# Mutating a nanobody against ribosomal protein bS6

The target is bS6, a protein of the small ribosomal subunit, from Fibrobacter sp.

Target sequence: MKRPYESMVVFDGTLPDDVLQKEQQMVEDLLKQSASFEKTDVWGKRQLAYTIKKKKTGYYCLFLYEGEGDTVIALDKYIKLNDRVLRHLTVQRNVKNDIARAAAAARREKSPESDLPIQIDDENE

The site spans a β-sheet face, where hydrophobic and charged side chains mix, and an adjoining alanine-rich helix.

Starting nanobody: QVQLVESGGGLVQAGGSLRLSCAASGSIFIINIMGWYRQAPGKERELVAAILIALGTTYYADSVKGRFTISRDNAKNTVYLQMNSLKPEDTAVYYCAALLWFGTEWYWGQGTQVTVSS

Predicted complex (target, then binder):
Amino acid sequence: MKRPYESMVVFDGTLPDDVLQKEQQMVEDLLKQSASFEKTDVWGKRQLAYTIKKKKTGYYCLFLYEGEGDTVIALDKYIKLNDRVLRHLTVQRNVKNDIARAAAAARREKSPESDLPIQIDDENE
Amino acid sequence: QVQLVESGGGLVQAGGSLRLSCAASGSIFIINIMGWYRQAPGKERELVAAILIALGTTYYADSVKGRFTISRDNAKNTVYLQMNSLKPEDTAVYYCAALLWFGTEWYWGQGTQVTVSS
């Protein structure tokens, strides 16, 4: 049974735009092979909270698709072999669970935020 | 790190309207989920409206459906809450909160007071 997924893929933001466009297309093509690809939301070049692979800028692409676990595994394998990807995260989208998570957040203690930097995982080896 | 700044609160008569804004600034992040919350004196803080940023899917608490509208401006990392047909029971401190991609914690604004007089 196909399920809705969102995959945020962060490419090396120092790459030329035509290279980034090709990288985006390669992911879209991979997803189309085994999933119902919906769209890519391009959030563009953004400064990273921490350097990843000695890069300070990421190019953020969010891929929306419906697929099965095999699609997610295939994407993960492709990303891990792609040196141009700084990090990625795939979530299975469940609107009811996302709203429940937001509702549960209401019960957290409010505080003035001295936020610690988010630890950004490098793509494993 | 990200900072959330609410604006647009104030005093308004019943039947009136207000538009709240929540602007995200600071270190680079992409918002995954954004919510508006409110807390009246002596009550628990409650989710009023939420938006899943990528899909655009919205949620509203039953008490505000048809009166409040959440919207986004992705280019500005800003989310809005248009509050129409306000009632005295809408009086509360309103907070925005966001869950970021690659993050596990919610970031909260300081809150903005909304007071609806009859």

Numbering is sequential along each chain, with no antibody scheme applied. Every structure and binding effect here is a model's prediction, not an experimental result. Each step mutates the incumbent, the best nanobody so far, and is compared with it.

## 1. I28R and F102Y

In CDR1, I28 rests against target Q47 and L48; in CDR3, F102 lies among target M8, V10, R87, H88 and L89. The double mutant is predicted to bind worse. R28 gains hydrogen bonds to the target backbone, but Y102 keeps only L89 of its old partners and reaches P117. The hydroxyl may suit that largely nonpolar patch poorly, though neither mutation is isolated.

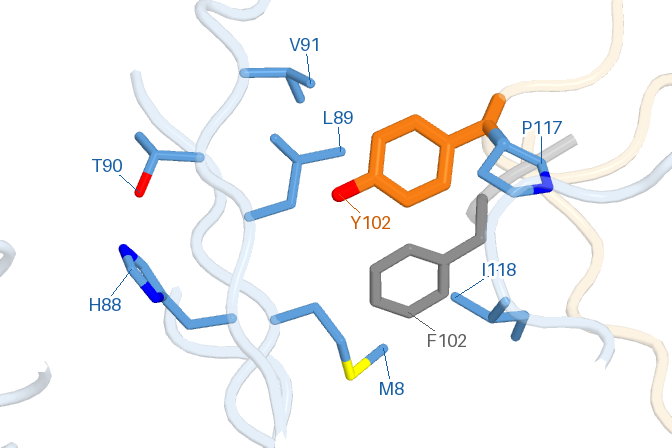
F102Y near target M8, L89 and P117, with the old side chain gray, the new one orange and target residues blue. Dashes in these pictures mark polar contacts in a single prediction; the discussion ignores those that don't recur across predictions.

## 2. Y59R and Y107F

Y59 in CDR2 leans on I99 of the target helix, while Y107 in CDR3 only grazes target L116 and I118. The pair is computed to be strongly unfavorable. No reliable pose emerges, so there are no new contacts to interpret.

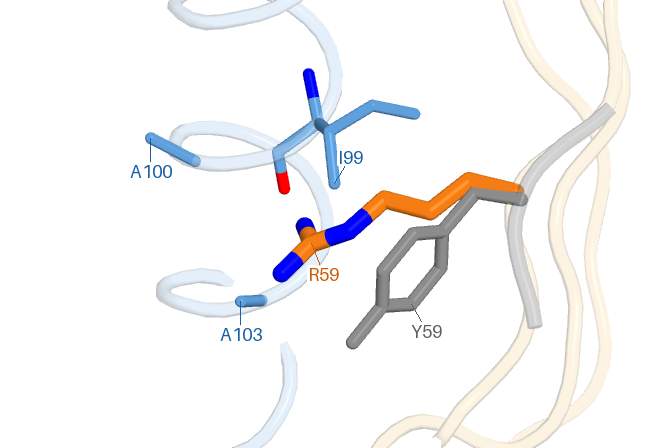
Y59R near target I99 and A103, with the variant overlaid on the earlier pose.

## 3. F102E

This mutation puts an acid where the ring meets target M8, V10 and L89. It is expected to reduce affinity. E102 forms a salt bridge with target R87 but abandons the other partners, and nanobody R45 loses a backbone hydrogen bond to target A106. Charge pairing apparently cannot replace the ring's packing.

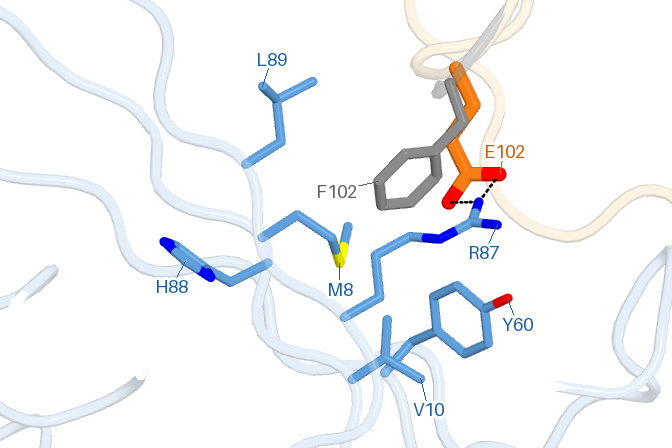
F102E among target M8, V10, R87 and L89.

## 4. I28L and I33Q

Both sit in CDR1, I28 against target Q47 and L48, I33 against target D98. Predicted binding is essentially unchanged, and the incumbent stays. L28 adds target A49, while Q33 merely brushes the helix and nanobody I30 and L52 lose some packing. Small gains and losses may cancel.

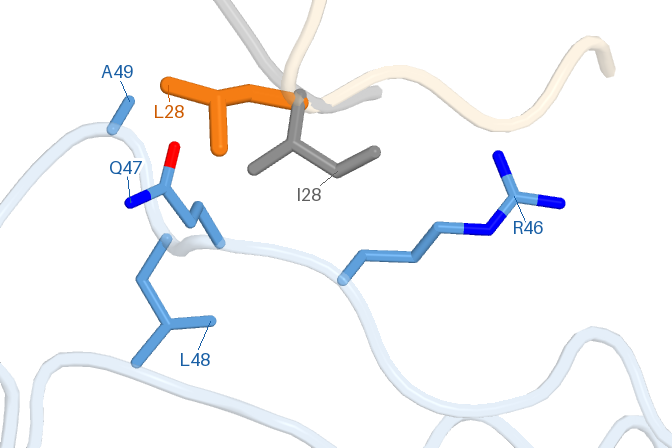
I28L beside target Q47, L48 and A49.

## 5. W106D

W106 in CDR3 covers target A102 and A105. Aspartate here is predicted to destabilize the complex. D106 pairs with target R108, but the pose shifts and CDR1 loses contact with target R46, Q47 and L48. The small alanines probably need a broad nonpolar partner.

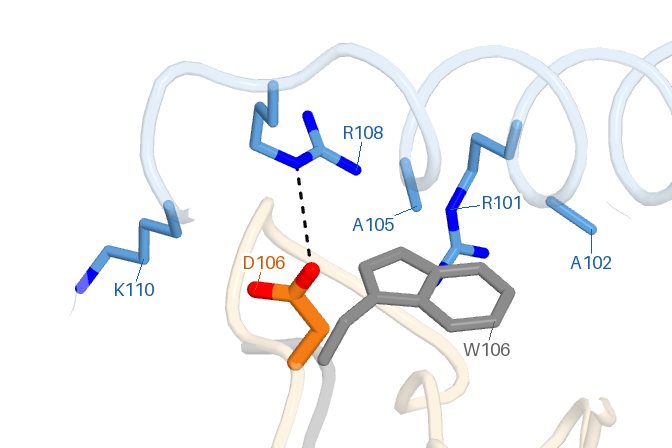
W106D near target A102, A105 and R108.

## 6. Y59L

Leucine replaces the ring that rests on target I99. The mutant is predicted to bind worse. L59 still touches I99, so the contacts alone do not explain the loss.

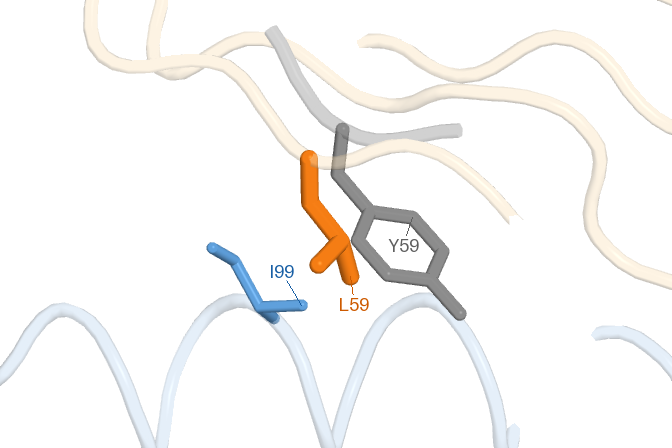
Y59L beside target I99.

## 7. A54R

A54 in CDR2 sits just within reach of target E6, K39, D41 and L62. Arginine is expected to reduce affinity sharply. The model finds no convincing pose; despite the nearby acids, there may be too little room for so long a side chain.

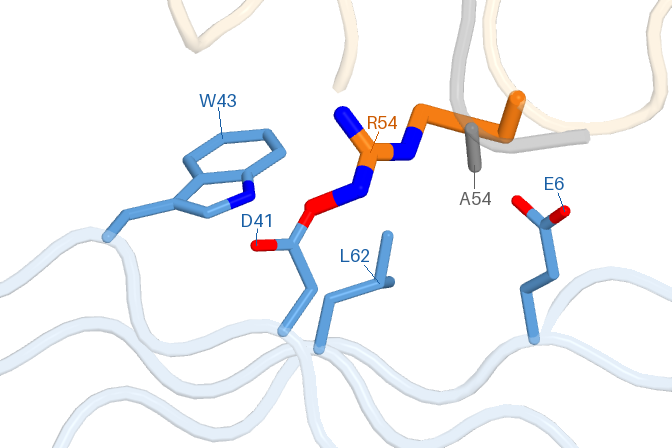
A54R near target E6, D41, W43 and L62.

## 8. I28T, I30L, E105G and W106F

In CDR1, I28 touches target Q47 and L48, and I30 nestles among target M8, W43, R46 and Y60. In CDR3, E105 has no lasting partner and W106 covers the target's helical alanines. The set is computed to be highly unfavorable. With no dependable pose, the cause cannot be assigned.

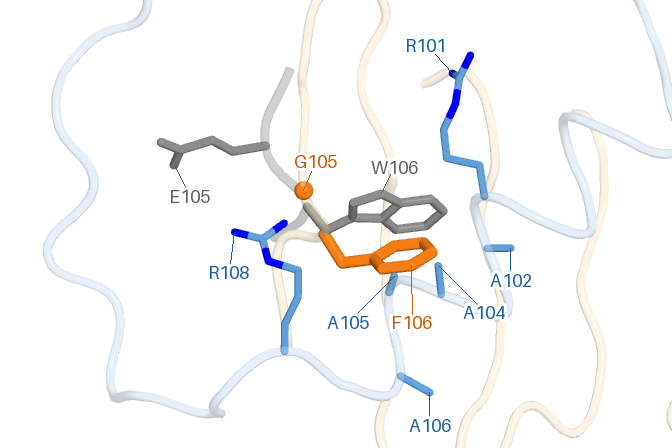
W106F and E105G near target A102 and A105, with the variant overlaid on the earlier pose.

## 9. Y59R

Here the tyrosine against target I99 becomes arginine with no accompanying mutation. The nanobody is predicted to bind far worse, and its placement is uncertain. This mutation alone could therefore account for step 2, perhaps because a flexible, charged chain covers isoleucine poorly.

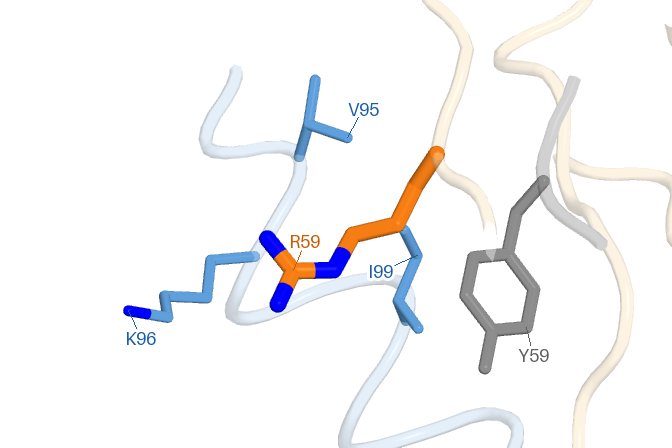
Y59R near target V95, K96 and I99.

## 10. I33Y and F102G

I33 contacts target D98, and F102 fills the patch around target M8 and L89. Together the mutations are predicted to destabilize the complex severely. No trustworthy pose results. Removing the ring is a plausible cause, though added bulk at 33 could contribute.

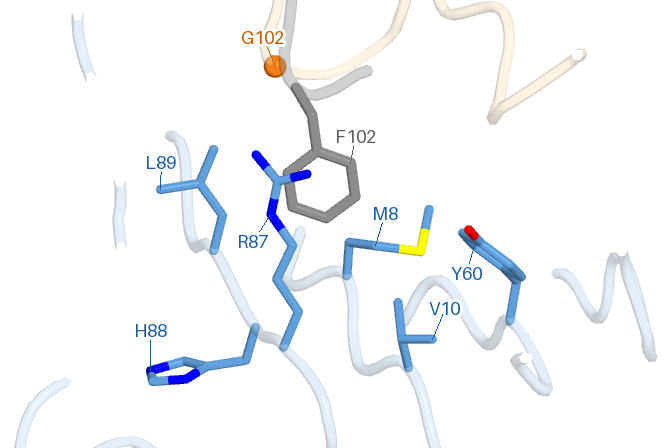
F102G among target M8, V10, R87 and L89.

## 11. I30L and W106F

These mutations from step 8 alter I30, against target M8, W43, R46 and Y60, and W106, over target A102 and A105. A large drop in affinity is expected. Again the pose is unresolved, so conservative swaps can be costly, although this pair does not reveal which matters.

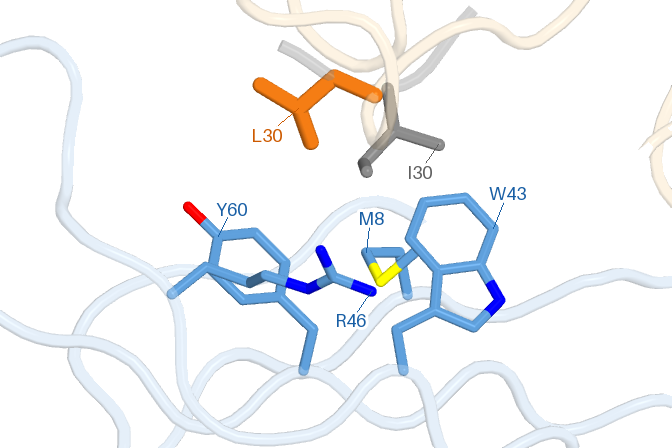
I30L among target M8, W43, R46 and Y60.

## 12. L55I and E105D

L55 in CDR2 touches target L64 and R93; E105 has no persistent contact. The variant is predicted to bind better and becomes the incumbent. I55 keeps R93 but loses L64, and D105 remains unpartnered. The contacts offer no explanation, and neither mutation can take sole credit.

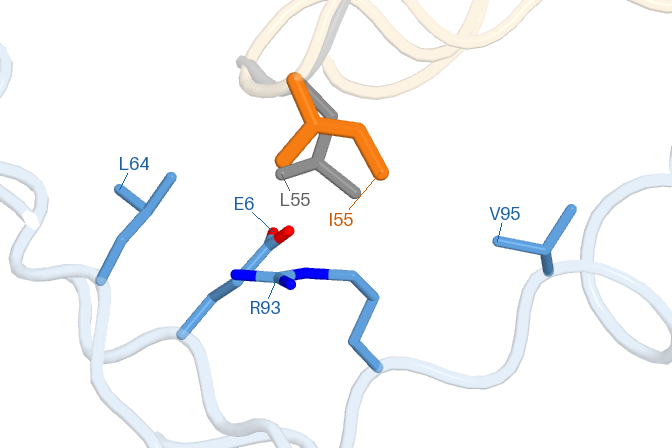
L55I near target L64, R93 and V95.

## 13. N32R

N32 in CDR1 initially hydrogen-bonds to target R93, but has no steady partner in the incumbent. Arginine is computed to be favorable and is carried forward. R32 forms a salt bridge with target D98, which presumably outweighs repulsion from nearby target R101.

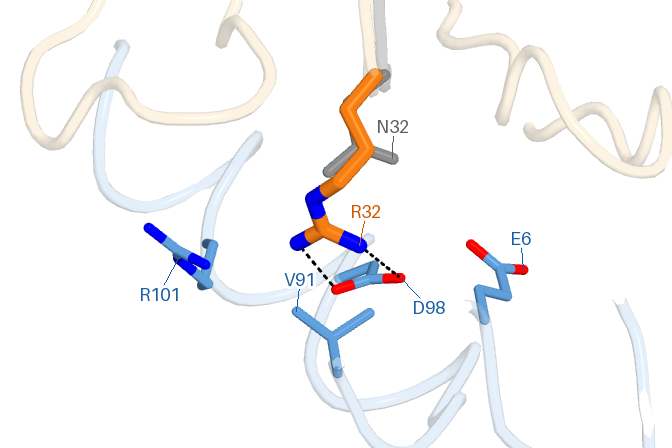
N32R near target D98 and R101.

## 14. I30Y and F102L

I30 now contacts target M8, R46 and Y60, and F102 shares M8 from its neighboring patch. This variant is predicted to bind much worse. The pose shifts: Y30 moves to target L89, L102 loses steady contact, and nanobody F29 takes over target M8, V10 and R87. The original pair probably helps hold the loops in register.

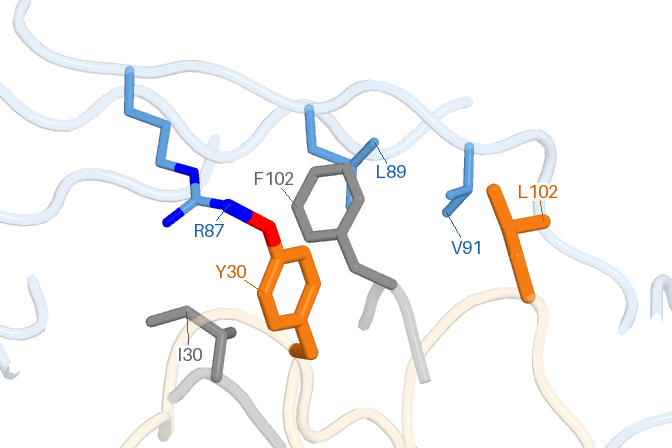
I30Y and F102L near target R87, L89 and V91, with the old binder overlaid on the new pose.

## 15. I30M, L52I, Y59W and F102Y

I30 and F102 flank target M8, while in CDR2 L52 touches target V95 and D98, and Y59 touches I99. The combination is predicted to destabilize the complex markedly. M30 contacts only target W43, I52 loses V95, W59 retains I99, and Y102 keeps just M8 and L89. Thinner packing on the sheet is a likely contributor.

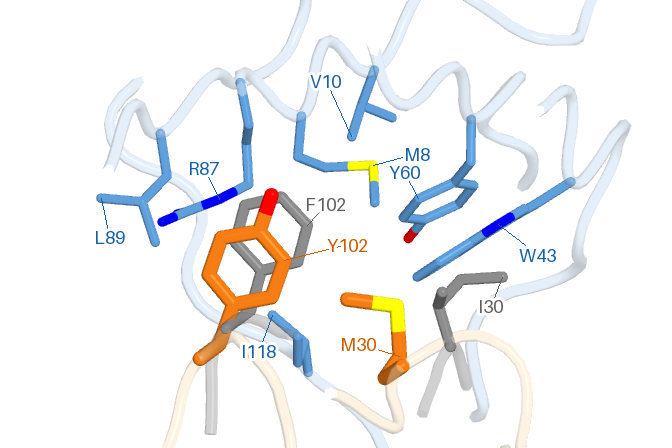
F102Y and I30M near target M8, W43 and L89.

## 16. S27D, I55L, Y59F and L99V

S27 in CDR1 skims target A49, and L99 in CDR3 skims target R101; I55 meets target R93, and Y59 target I99. The set is expected to reduce affinity greatly. D27 settles against A49, L55 regains target L64, and F59 and V99 keep their predecessors' partners. Nanobody R45 loses its bond to target A106 but N74 gains one to target R46, leaving so large a loss unexplained.

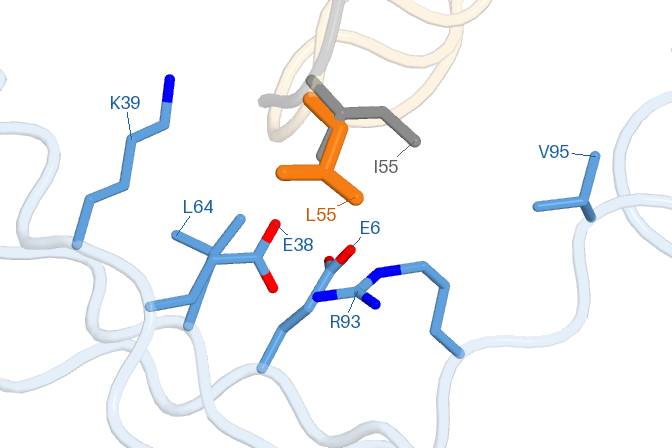
I55L near target L64, R93 and V95.

## 17. L52I, A54S, G103E and W106F

L52 lies on target V95 and D98, and A54 hovers near target E6. In CDR3, G103 has no regular partner and W106 covers target A102 and A105. This set is expected to enhance affinity, and it becomes the incumbent.

I52 keeps its partners, S54 hydrogen-bonds to E6, and E103 grazes target R101. F106 retains the alanines and adds R101, which nanobody L99 and T104 also engage. These gains plausibly help, but none is isolated. W106F is evidently tolerated here, casting suspicion on I30L in steps 8 and 11.

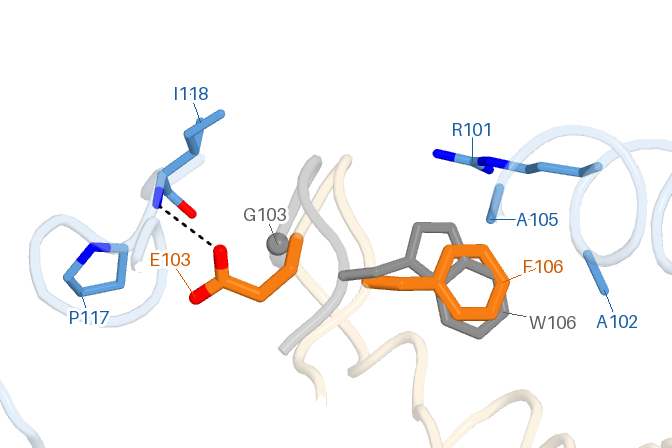
W106F and G103E near target R101, A102 and A105.

## 18. S54N

Asparagine replaces the serine that hydrogen-bonds to target E6. The change is computed to be unfavorable. N54 keeps the bond and also presses against target L62. As with arginine, the larger side chain may crowd this spot.

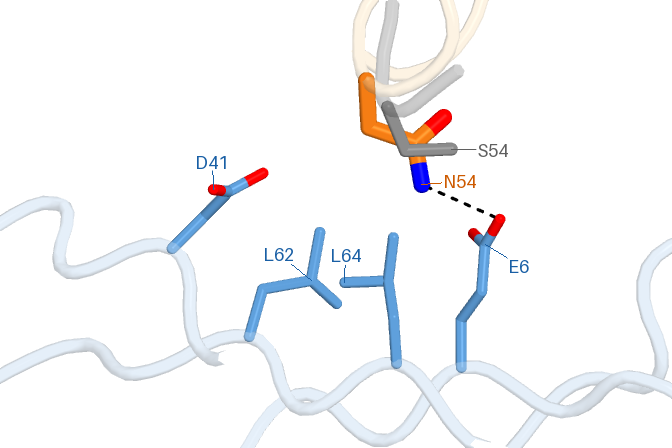
S54N near target E6 and L62.

## The best design

The step 17 design is the best overall, carrying N32R, L52I, A54S, L55I, G103E, E105D and W106F. It is predicted to bind far better than the starting nanobody, with a confidently modelled interface.

Final nanobody: QVQLVESGGGLVQAGGSLRLSCAASGSIFIIRIMGWYRQAPGKERELVAAIIISIGTTYYADSVKGRFTISRDNAKNTVYLQMNSLKPEDTAVYYCAALLWFETDFYWGQGTQVTVSS

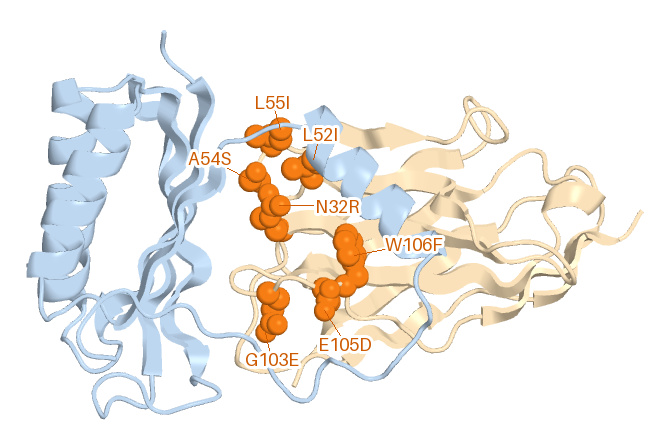
The final complex, with the target pale blue, the binder pale orange and side chains that differ from the start as orange spheres.

## What this target wants

On the sheet, the predictions favor phenylalanine at nanobody position 102, over target M8, V10 and L89, and isoleucine at 30, against target M8, W43 and Y60. Every variant replacing either fares worse, though most carry other mutations. Nanobody W101 also packs extensively here but is never varied.

Along the helix, they favor tyrosine at 59 against target I99 and an aromatic ring at 106 over target A102 and A105. Framework residues Y37, E44, R45, L47 and W108 also grip this helix, though their importance is untested.

The favored polar contacts add to this packing: arginine at 32 for target D98 and, less certainly, a small serine at 54 for target E6. The predictions argue against larger side chains at 54, arginine or leucine at 59, and trading the rings at 102 or 106 for acids, even when a salt bridge results.